# Redesigning a nanobody against a type II secretion system protein

The target is a type II secretion system protein from Loktanella sp. IMCC34160, possibly one domain of it.

Target sequence: MVVALMPALIGAARGPQERLRALERAEFARSFFDQAEVLGAFAATEGTYEDRFHYTLAASDQPSAGPSRFDSLVALTRLDMTVEDQVYGGRDSFTRVIAHER

Starting nanobody: QVQLQESGGGTVQPGGSLKLSCSAAPELYRSAYAMGWFRQAPGQEREFVAGIVLDLGAKYYADSVKGRFTISRDNAMNAVYLQMNSVKAEDTAVYYCAALTELSRFSRPENYAYWGQGTQVTVSS

Predicted complex (target, then binder):
Amino acid sequence: MVVALMPALIGAARGPQERLRALERAEFARSFFDQAEVLGAFAATEGTYEDRFHYTLAASDQPSAGPSRFDSLVALTRLDMTVEDQVYGGRDSFTRVIAHER
Amino acid sequence: QVQLQESGGGTVQPGGSLKLSCSAAPELYRSAYAMGWFRQAPGQEREFVAGIVLDLGAKYYADSVKGRFTISRDNAMNAVYLQMNSVKAEDTAVYYCAALTELSRFSRPENYAYWGQGTQVTVSS
Repeated sequence: MVVALMPALIGAARGPQERLRALERAEFARSFFDQAEVLGAFAATEGTYEDRFHYTLAASDQPSAGPSRFDSLVALTRLDMTVEDQVYGGRDSFTRVIAHER
Repeated sequence: QVQLQESGGGTVQPGGSLKLSCSAAPELYRSAYAMGWFRQAPGQEREFVAGIVLDLGAKYYADSVKGRFTISRDNAMNAVYLQMNSVKAEDTAVYYCAALTELSRFSRPENYAYWGQGTQVTVSS
């Protein structure tokens, strides 16, 4: 009885921790995208934040959503990010499309 | 009192290499969102070369230098560097280090309040 209960308790505890780690990766990505939008940082890059989150970013132009005469003034950029938690493990991908001045 | 100081400029042959350094006052380095390298040739406007977002470590380059120049930093030394490889005649300019202390578009020189005095790079055969 005790042996069977111990594996079940350990398994249940891992579920909440994995959800917490996934939330942390998502919060990092959200903060990254918000800052990139204000800085105008719409190009491929990579790095490691706080010796924990290793990220890679790809940037690609999206087709114009508006009349062609405005295409030279406003761009849509798709940012695709992979975030890897090098401390606790786990990897997620995130995407945001940002409209911005050229 | 000097807030940003560039060094490492000089004369280099086409295809050669140089490394520029920028030393920042500690309080400026801690408050900056990004640091960047800009350059200005005679009769031209100051143009973005490379930038690094200090919190994230993300690095960005002007198209004209991608694959040839590398920006880096040393947080312990409050410094950023520009490694210039495979230099060309069109890289001849005064190179400026700058610090972005208001969260704004980092490639626009008018958004930077802090600038070094500049270091000359001359690419000549």

Every structure here was modelled, and every verdict on binding was computed from those models; nothing was measured.

## 1. Ala58 to Leu and Arg108 to Tyr

Two replacements, Ala58 to Leu in CDR2 and Arg108 to Tyr in CDR3, made up this mutant, and its predicted affinity fell sharply against the starting design. (Numbers simply count along each chain.) In the starting model, Ala58 sat against the target's Phe32, Thr45 and Tyr55, with its backbone hydrogen-bonded to Tyr55, while Arg108 formed a salt bridge with the target's Glu101. Tyrosine has no charge with which to keep that bridge, and leucine is bulkier than alanine. The mutant could not be placed reliably, so neither replacement can be singled out. The starting design remained the running best.

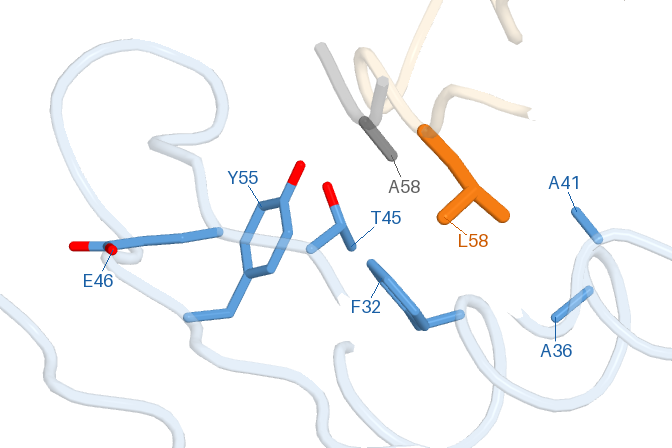
Close-up of Ala58 to Leu, old side chain gray and new one orange, with the target's Phe32, Thr45 and Tyr55 among the residues in blue. In every panel, a dashed line is a polar contact in that particular model; only those that persist from model to model count as bonds in the text.

## 2. Leu103 to Val and Arg105 to Ser

Leu103 to Val and Arg105 to Ser, both in CDR3, were together predicted to be strongly deleterious, and the starting design was kept. Leu103 had packed on the target's Val38 and Leu39. Arg105 had paired backbone to backbone with Val38 and rested on Gly40. Both new side chains are smaller, so lost contact surface is a plausible cause, but the model gave no dependable placement from which to check this or to divide the blame.

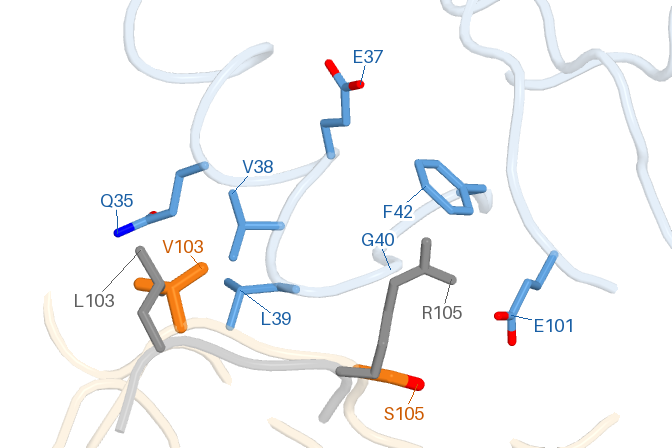
Close-up of Leu103 to Val and Arg105 to Ser, laid onto the earlier design's pose, with the target's Val38, Leu39 and Gly40 among the residues drawn.

## 3. Val53 to Met and Leu56 to Phe

With Val53 to Met and Leu56 to Phe, both in CDR2, predicted binding improved, and this mutant became the running best. Val53 had touched only the target's Leu39; Met53 also reached Phe32 and Gln35. Phe56 kept Phe28 and Phe32, added Ser31 and Gln35, gave up Tyr49, and retained its backbone hydrogen bond to Tyr55. Tyr33, Asp55 and Leu103 of the binder all gained contact with Gln35. Larger apolar side chains probably cover this helical face of the target better, though the pair was not separated.

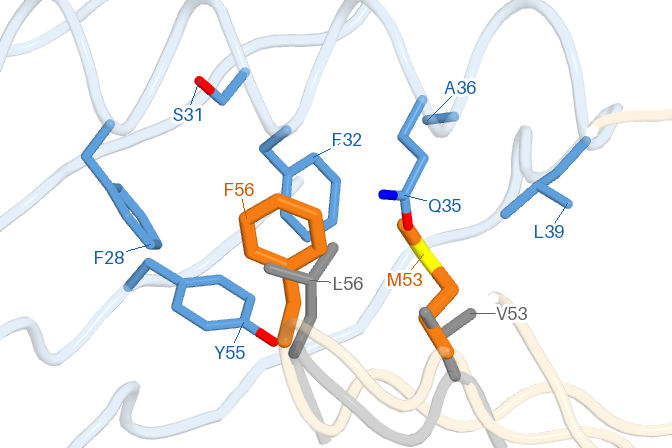
Close-up of Val53 to Met and Leu56 to Phe, with the target's Phe28, Ser31, Phe32, Gln35 and Leu39 among the residues drawn.

## 4. Arg105 to Met and Phe106 to Met

Changing Arg105 to Met and Phe106 to Met left predicted affinity about unchanged, so the running best stayed. Both positions held their backbone pairings, 105 with the target's Val38 and 106 with its Leu39. Met106 still packed on Leu39 but lost Ala41, and Tyr33 and Leu103 of the binder let go of Gln35. The preserved backbone bonds may explain why these losses cost so little.

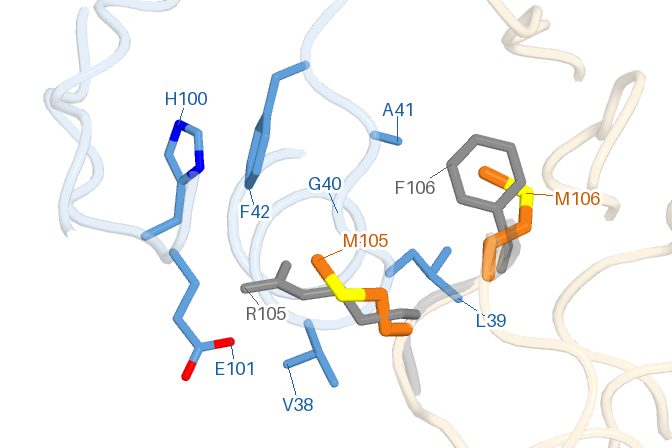
Close-up of Arg105 to Met and Phe106 to Met, with the target's Val38, Leu39, Gly40 and Ala41 among the residues drawn.

## 5. Tyr33 to Phe and Phe56 to Met

This mutant paired Tyr33 to Phe in CDR1 with Phe56 to Met in CDR2; its predicted binding was reduced, and it was not carried forward. Tyr33 had packed on the target's Gln35, and Phe33 found no steady partner. Met56 kept all of Phe56's contacts and even added Tyr49, so its own contacts do not explain the loss. Elsewhere, Met53 left Phe32, Leu103 left Gln35, and Arg105 lost its backbone bond to Val38. Which replacement caused this is unresolved.

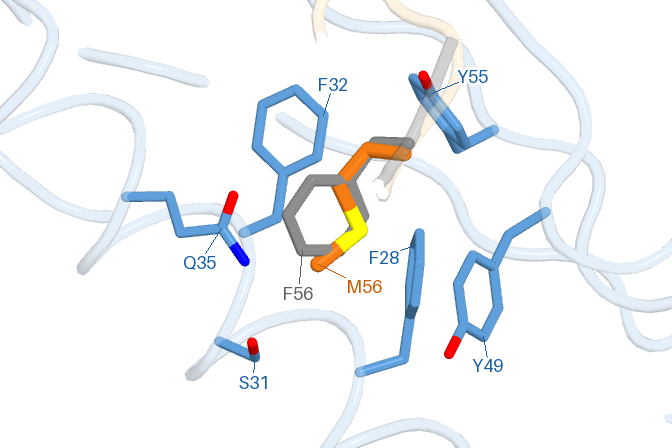
Close-up of Phe56 to Met, with the target's Phe28, Ser31, Phe32, Gln35, Tyr49 and Tyr55 drawn.

## 6. Arg105 to Met and Phe106 to Tyr

Arg105 to Met returned, now beside Phe106 to Tyr, and the pair brought a predicted loss; the running best was unchanged. Tyr106 kept the backbone pairing with the target's Leu39, stayed on Leu39 and Ala41, and added Gly40. Met105 also kept its backbone bond to Val38. The listed contacts therefore do not account for the drop, apart from Tyr60 of the binder losing Ala43. Since Met105 with Met106 had been neutral, the tyrosine at 106 is the less favored partner for Met105. Its added hydroxyl, placed in largely apolar surroundings, is a possible reason.

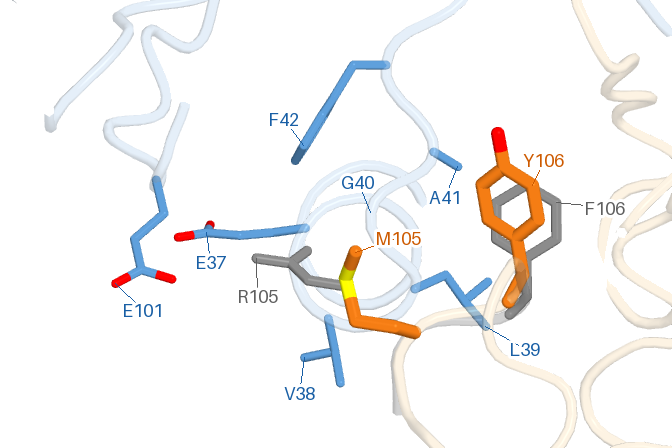
Close-up of Arg105 to Met and Phe106 to Tyr, with the target's Val38, Leu39, Gly40 and Ala41 among the residues drawn.

## 7. Tyr33 to Phe and Asp55 to Gly

Tyr33 to Phe together with Asp55 to Gly was predicted to be neutral, and the running best stood. Yet both residues had engaged the target's Gln35, Tyr33 by packing and Asp55 through a hydrogen bond. Phe33 only grazed Gln35, Gly55 had little more than a passing contact with Tyr49, and Met53 lost Phe32. The modelled contacts shrank without a matching penalty, which suggests that these links to Gln35 contribute little.

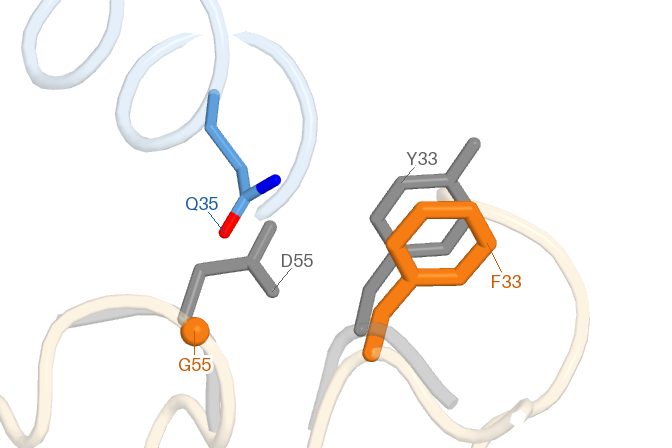
Close-up of Tyr33 to Phe and Asp55 to Gly, with the target's Gln35 drawn.

## 8. Ala32 to Ser and Ala58 to Phe

For Ala32 to Ser in CDR1 plus Ala58 to Phe in CDR2, predicted affinity decreased greatly, and the mutant was dropped. Residue 32 had no steady target contact before or after. Phe58 packed on the target's Phe32, Ala41, Ala43 and Thr45, more neighbors than Ala58 had, but the backbone hydrogen bond to Tyr55 disappeared. A bulky ring may force the loop out of its preferred position. Position 58 is the likelier culprit, though Ser32 was never tried alone.

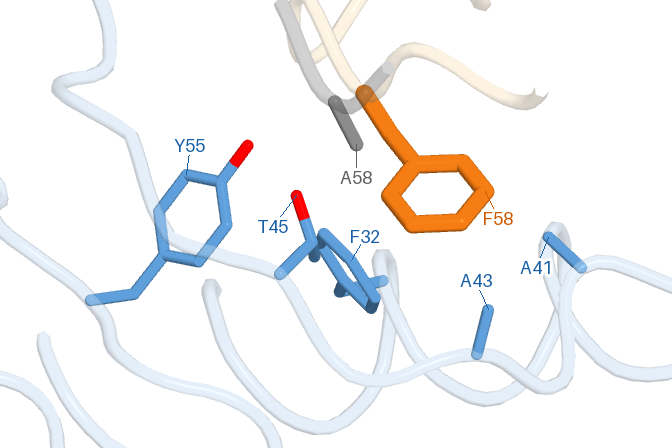
Close-up of Ala58 to Phe, with the target's Phe32, Ala41, Ala43, Thr45 and Tyr55 drawn.

## 9. Ser104 to Thr and Phe106 to Tyr

Ser104 to Thr and Phe106 to Tyr, both in CDR3, gave a mutant with reduced predicted binding, so nothing was carried over. Thr104, like Ser104, made only marginal contact with the target's Val38 and Leu39. Tyr106 again kept its backbone pairing with Leu39 and its packing on Leu39 and Ala41, while gaining Gly40. As before, the contacts show no obvious defect; the extra hydroxyl at 106 remains a suspect, not a proven cause.

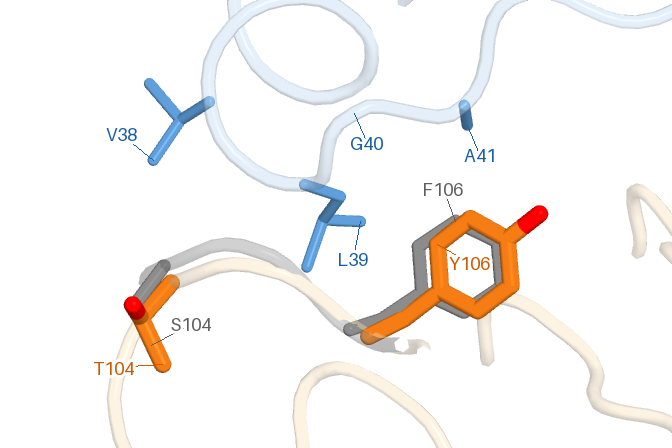
Close-up of Ser104 to Thr and Phe106 to Tyr, with the target's Val38, Leu39, Gly40 and Ala41 drawn.

## 10. Gly57 to Ala and Ser104 to Asp

Gly57 to Ala in CDR2 and Ser104 to Asp in CDR3 left predicted binding essentially unchanged, and the running best was retained. Residue 57 stayed at the fringe of the target's Glu46 and Tyr55, and residue 104 at the fringe of Val38 and Leu39. Phe56 picked up packing on Tyr55. Both sites lie at the margin of the interface, which probably explains their tolerance, even of a new negative charge at 104.

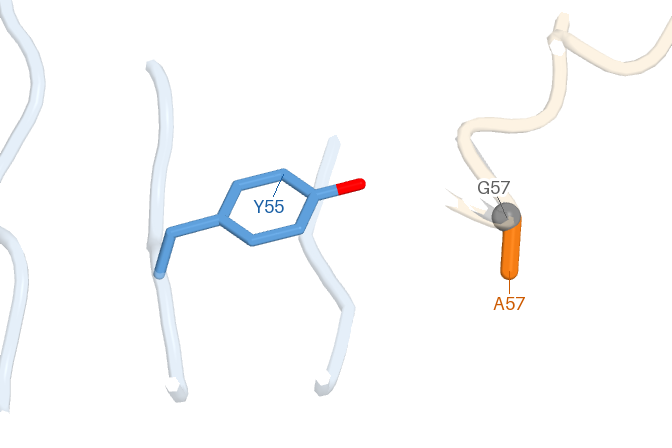
Close-up of Gly57 to Ala, with the target's Tyr55 drawn.

## 11. Met53 to Leu and Tyr60 to Val

Met53 to Leu and Tyr60 to Val, two CDR2 replacements, produced a predicted loss, leaving the running best in place. Leu53 held the target's Leu39 but gave up Phe32 and Gln35. Tyr60 had packed on Ala41, Ala43 and Thr45; Val60 made only slight contact with the two alanines. Arg105 also lost its backbone bond to Val38. Valine's smaller side chain probably leaves the surface around Ala43 less well covered, but the share owed to each replacement is unknown.

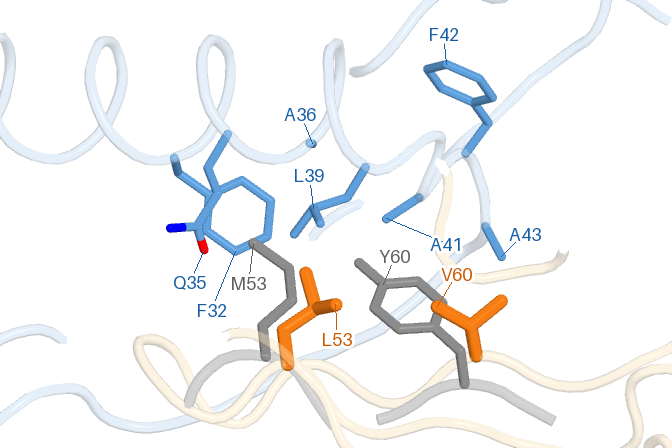
Close-up of Met53 to Leu and Tyr60 to Val, with the target's Phe32, Gln35, Leu39, Ala41 and Ala43 among the residues drawn.

## 12. Met53 to Val and Phe56 to Glu

Met53 to Val, a return to the starting residue, was joined by Phe56 to Glu; predicted affinity fell, and the mutant was set aside. Val53 touched only the target's Leu39. Glu56 kept Phe32 and the backbone bond to Tyr55, and packed on Tyr49 and Tyr55, but lost Phe28, Ser31 and Gln35. A charged side chain is a poor match for the phenylalanines here, a likely part of the cost.

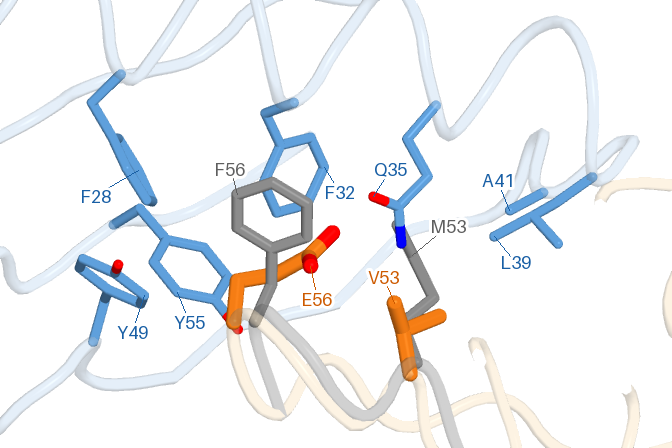
Close-up of Met53 to Val and Phe56 to Glu, with the target's Phe28, Phe32, Gln35, Leu39, Tyr49 and Tyr55 among the residues drawn.

## 13. Tyr33 to Leu and Met53 to Trp

Combining Tyr33 to Leu with Met53 to Trp was predicted to be deleterious, so the running best did not change. Trp53 kept all of Met53's target contacts, Phe32, Gln35 and Leu39, and added Ala36. Leu33, however, had no steady contact, Asp55 lost its hydrogen bond to Gln35, and Phe56 moved off Ser31 and Gln35 toward Tyr49 and Tyr55. The large indole may have displaced its neighbors, though Leu33 could also be responsible.

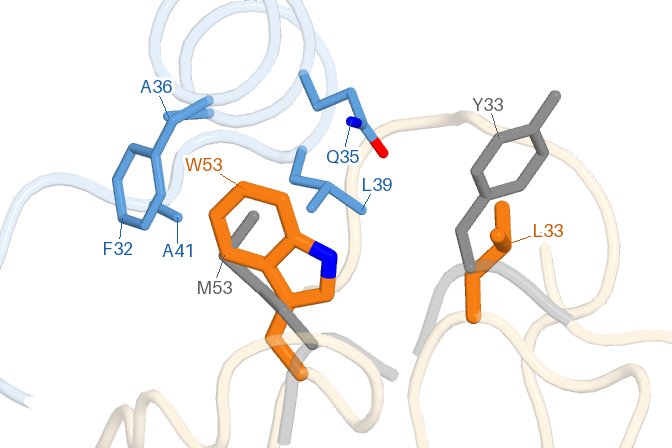
Close-up of Tyr33 to Leu and Met53 to Trp, with the target's Phe32, Gln35, Ala36 and Leu39 among the residues drawn.

## 14. Tyr33 to Ile and Leu100 to Ala

Tyr33 to Ile and Leu100 to Ala together caused a large predicted loss, and the mutant was discarded. Ile33 exchanged the target's Gln35 for Leu39, while Ala100 lost the faint contact Leu100 had made with Leu39. The wider effects were greater: Asp55 and Leu103 both let go of Gln35, and Arg105 lost its backbone bond to Val38. Trimming Leu100 may have loosened CDR3, but the two changes cannot be separated.

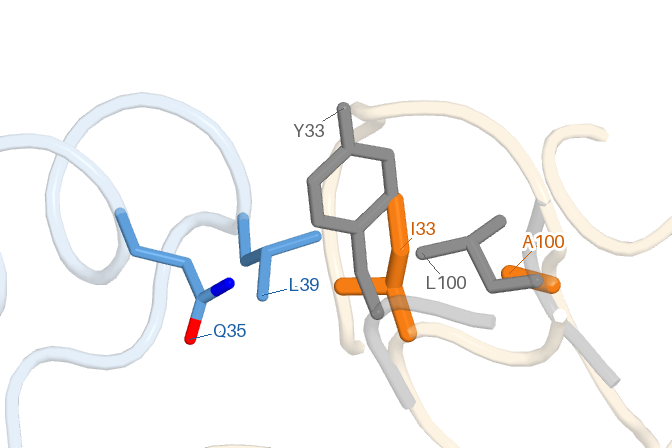
Close-up of Tyr33 to Ile and Leu100 to Ala, with the target's Gln35 and Leu39 drawn.

## 15. Asp55 to Tyr and Leu100 to Glu

Asp55 to Tyr with Leu100 to Glu lowered predicted affinity by a wide margin; the running best was kept. Tyr55 of the binder swapped the hydrogen bond to the target's Gln35 for a hydrogen bond and packing on Tyr49. Glu100 stayed at the edge of Leu39, where a charge gains little from an apolar neighbor. The contacts alone do not explain so large a fall.

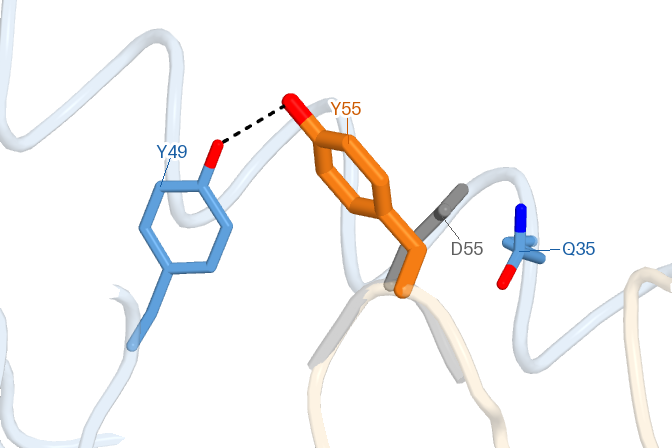
Close-up of Asp55 to Tyr, with the target's Gln35 and Tyr49 drawn.

## 16. Phe56 to Asn and Ala58 to Phe

Phe56 to Asn and Ala58 to Phe, both in CDR2, sent predicted binding down steeply, and neither was adopted. Phe56 had covered the target's Phe28, Ser31, Phe32 and Gln35, and Ala58 had fitted against Phe32 and Thr45. Small, polar asparagine cannot replace the apolar surface of phenylalanine. The mutant's placement was too uncertain to show what became of either site.

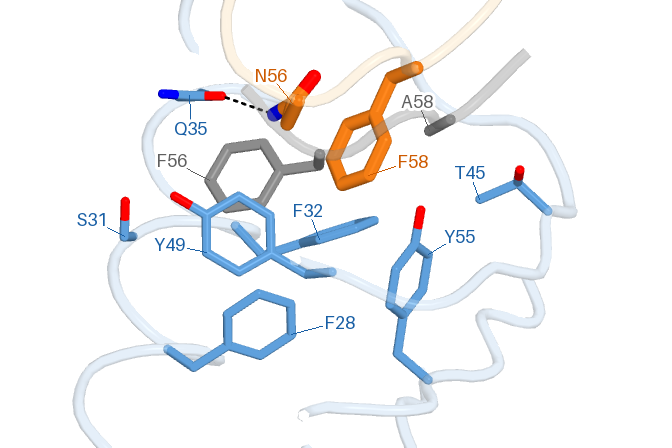
Close-up of Phe56 to Asn and Ala58 to Phe, with the target's Phe28, Ser31, Phe32, Gln35 and Thr45 among the residues drawn.

## 17. Leu103 to Val and Arg105 to Tyr

Leu103 to Val, now alongside Arg105 to Tyr, gave a predicted gain, and the mutant became the running best. Val103 kept the target's Val38 but lost Gln35 and Leu39. Tyr105 gave up the backbone bond to Val38 and packed instead on Leu39, Gly40 and Phe42. Tyr33 shifted from Gln35 to Leu39, and Phe56 added Tyr49. The aromatic ring at 105 probably more than offsets the smaller valine, though the two were not tested apart.

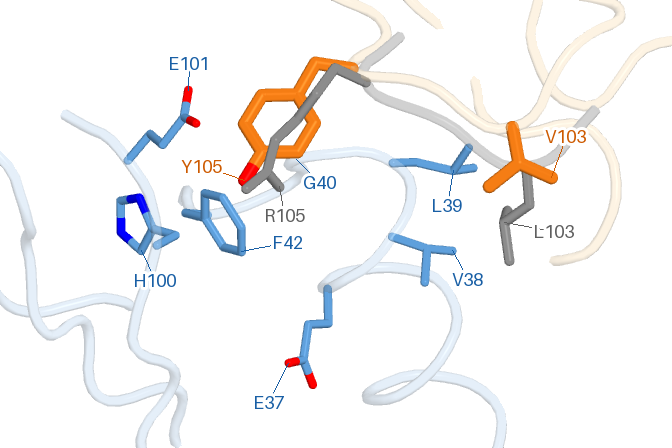
Close-up of Leu103 to Val and Arg105 to Tyr, with the target's Val38, Leu39, Gly40 and Phe42 among the residues drawn.

## 18. Phe56 to Ile and Tyr60 to Asp

Measured against the new running best, Phe56 to Ile plus Tyr60 to Asp was predicted to be highly deleterious and went no further. Ile56 kept the target's Phe32 and Gln35 and the backbone bond to Tyr55, but lost Phe28, Ser31 and Tyr49. Asp60 retained only Ala43, giving up Ala41 and Thr45. Lys59 also lost its backbone bond to Thr45. Reduced apolar coverage at both sites fits the result, without showing which mattered more.

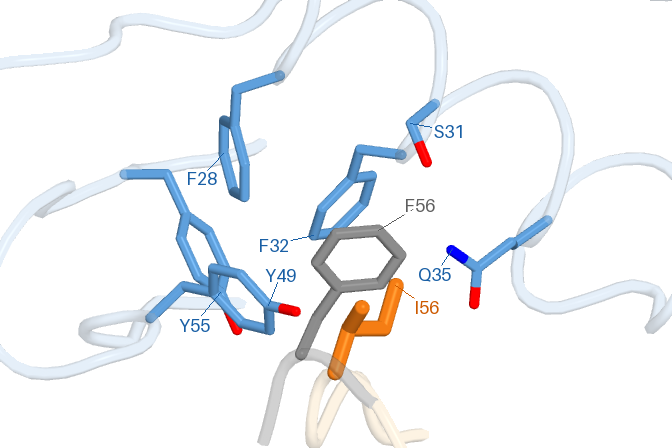
Close-up of Phe56 to Ile, with the target's Phe28, Ser31, Phe32, Gln35, Tyr49 and Tyr55 drawn.

## 19. Lys59 to Arg and Tyr60 to Asp

Lys59 to Arg and Tyr60 to Asp brought another large predicted loss, and the running best held. Arg59 hydrogen-bonded to the target's Thr45, packed on it, and paired backbone to backbone with Ala43. Asp60 stayed on Ala41 and Ala43, and its side chain hydrogen-bonded to the backbone of Phe42. These gains did not compensate. Losing tyrosine's aromatic surface at 60 is a reasonable explanation, but Arg59 was not tried separately.

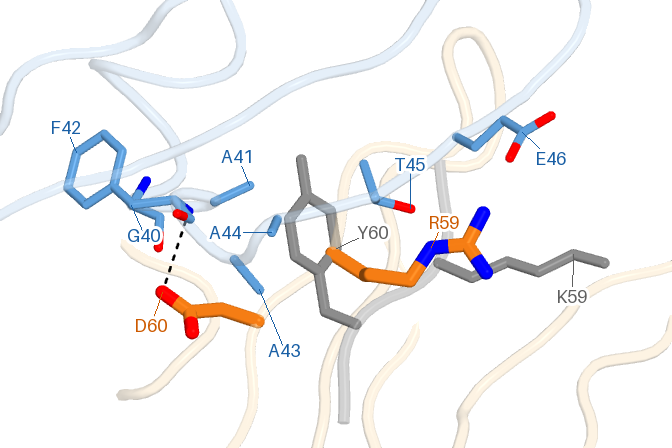
Close-up of Lys59 to Arg and Tyr60 to Asp, with the target's Ala41, Phe42, Ala43 and Thr45 among the residues drawn.

## The final design

The overall best was the mutant with Val103 and Tyr105, which also carried Met53 and Phe56. Its predicted binding was better than the starting design's.

Final nanobody: QVQLQESGGGTVQPGGSLKLSCSAAPELYRSAYAMGWFRQAPGQEREFVAGIMLDFGAKYYADSVKGRFTISRDNAMNAVYLQMNSVKAEDTAVYYCAALTEVSYFSRPENYAYWGQGTQVTVSS

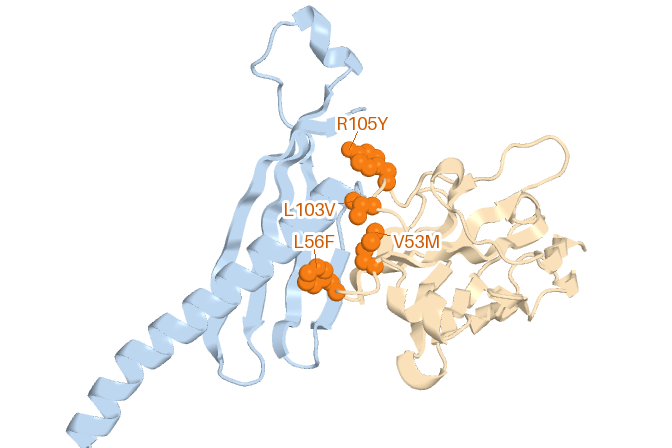
The whole final complex, target pale blue and binder pale orange, with the side chains that differ from the start as orange spheres.

## What this target wants from a binder

The predictions favor a large apolar side chain at binder position 56, ideally phenylalanine, against the target's Phe28, Phe32 and neighboring helix residues. Met, Glu, Asn and Ile all came out worse there, though always with a second change. Methionine is the favored partner at 53; Leu, Val and Trp appeared only in weaker mutants, again never alone.

Position 58 appears to need something small: every mutant with Leu or Phe there fell sharply. Tyrosine is favored at 60, over the target's Ala41, Ala43 and Thr45, while Val and especially Asp accompanied losses.

In CDR3, the predictions favor tyrosine at 105, against Leu39, Gly40 and Phe42, with valine accepted beside it at 103. Phenylalanine suits 106, methionine was tolerated there, and tyrosine is best avoided. Leu100 is worth keeping, since both mutants that changed it did badly, although its partners may share the blame. Positions 57 and 104 seem to allow some freedom, and so may 33 and 55, but only for certain substitutions.

Overall, the predictions favor apolar and aromatic coverage of the target's helix and adjoining loop, a small residue at 58, and caution with charge or added bulk at the center. More contacts did not reliably mean better predicted binding.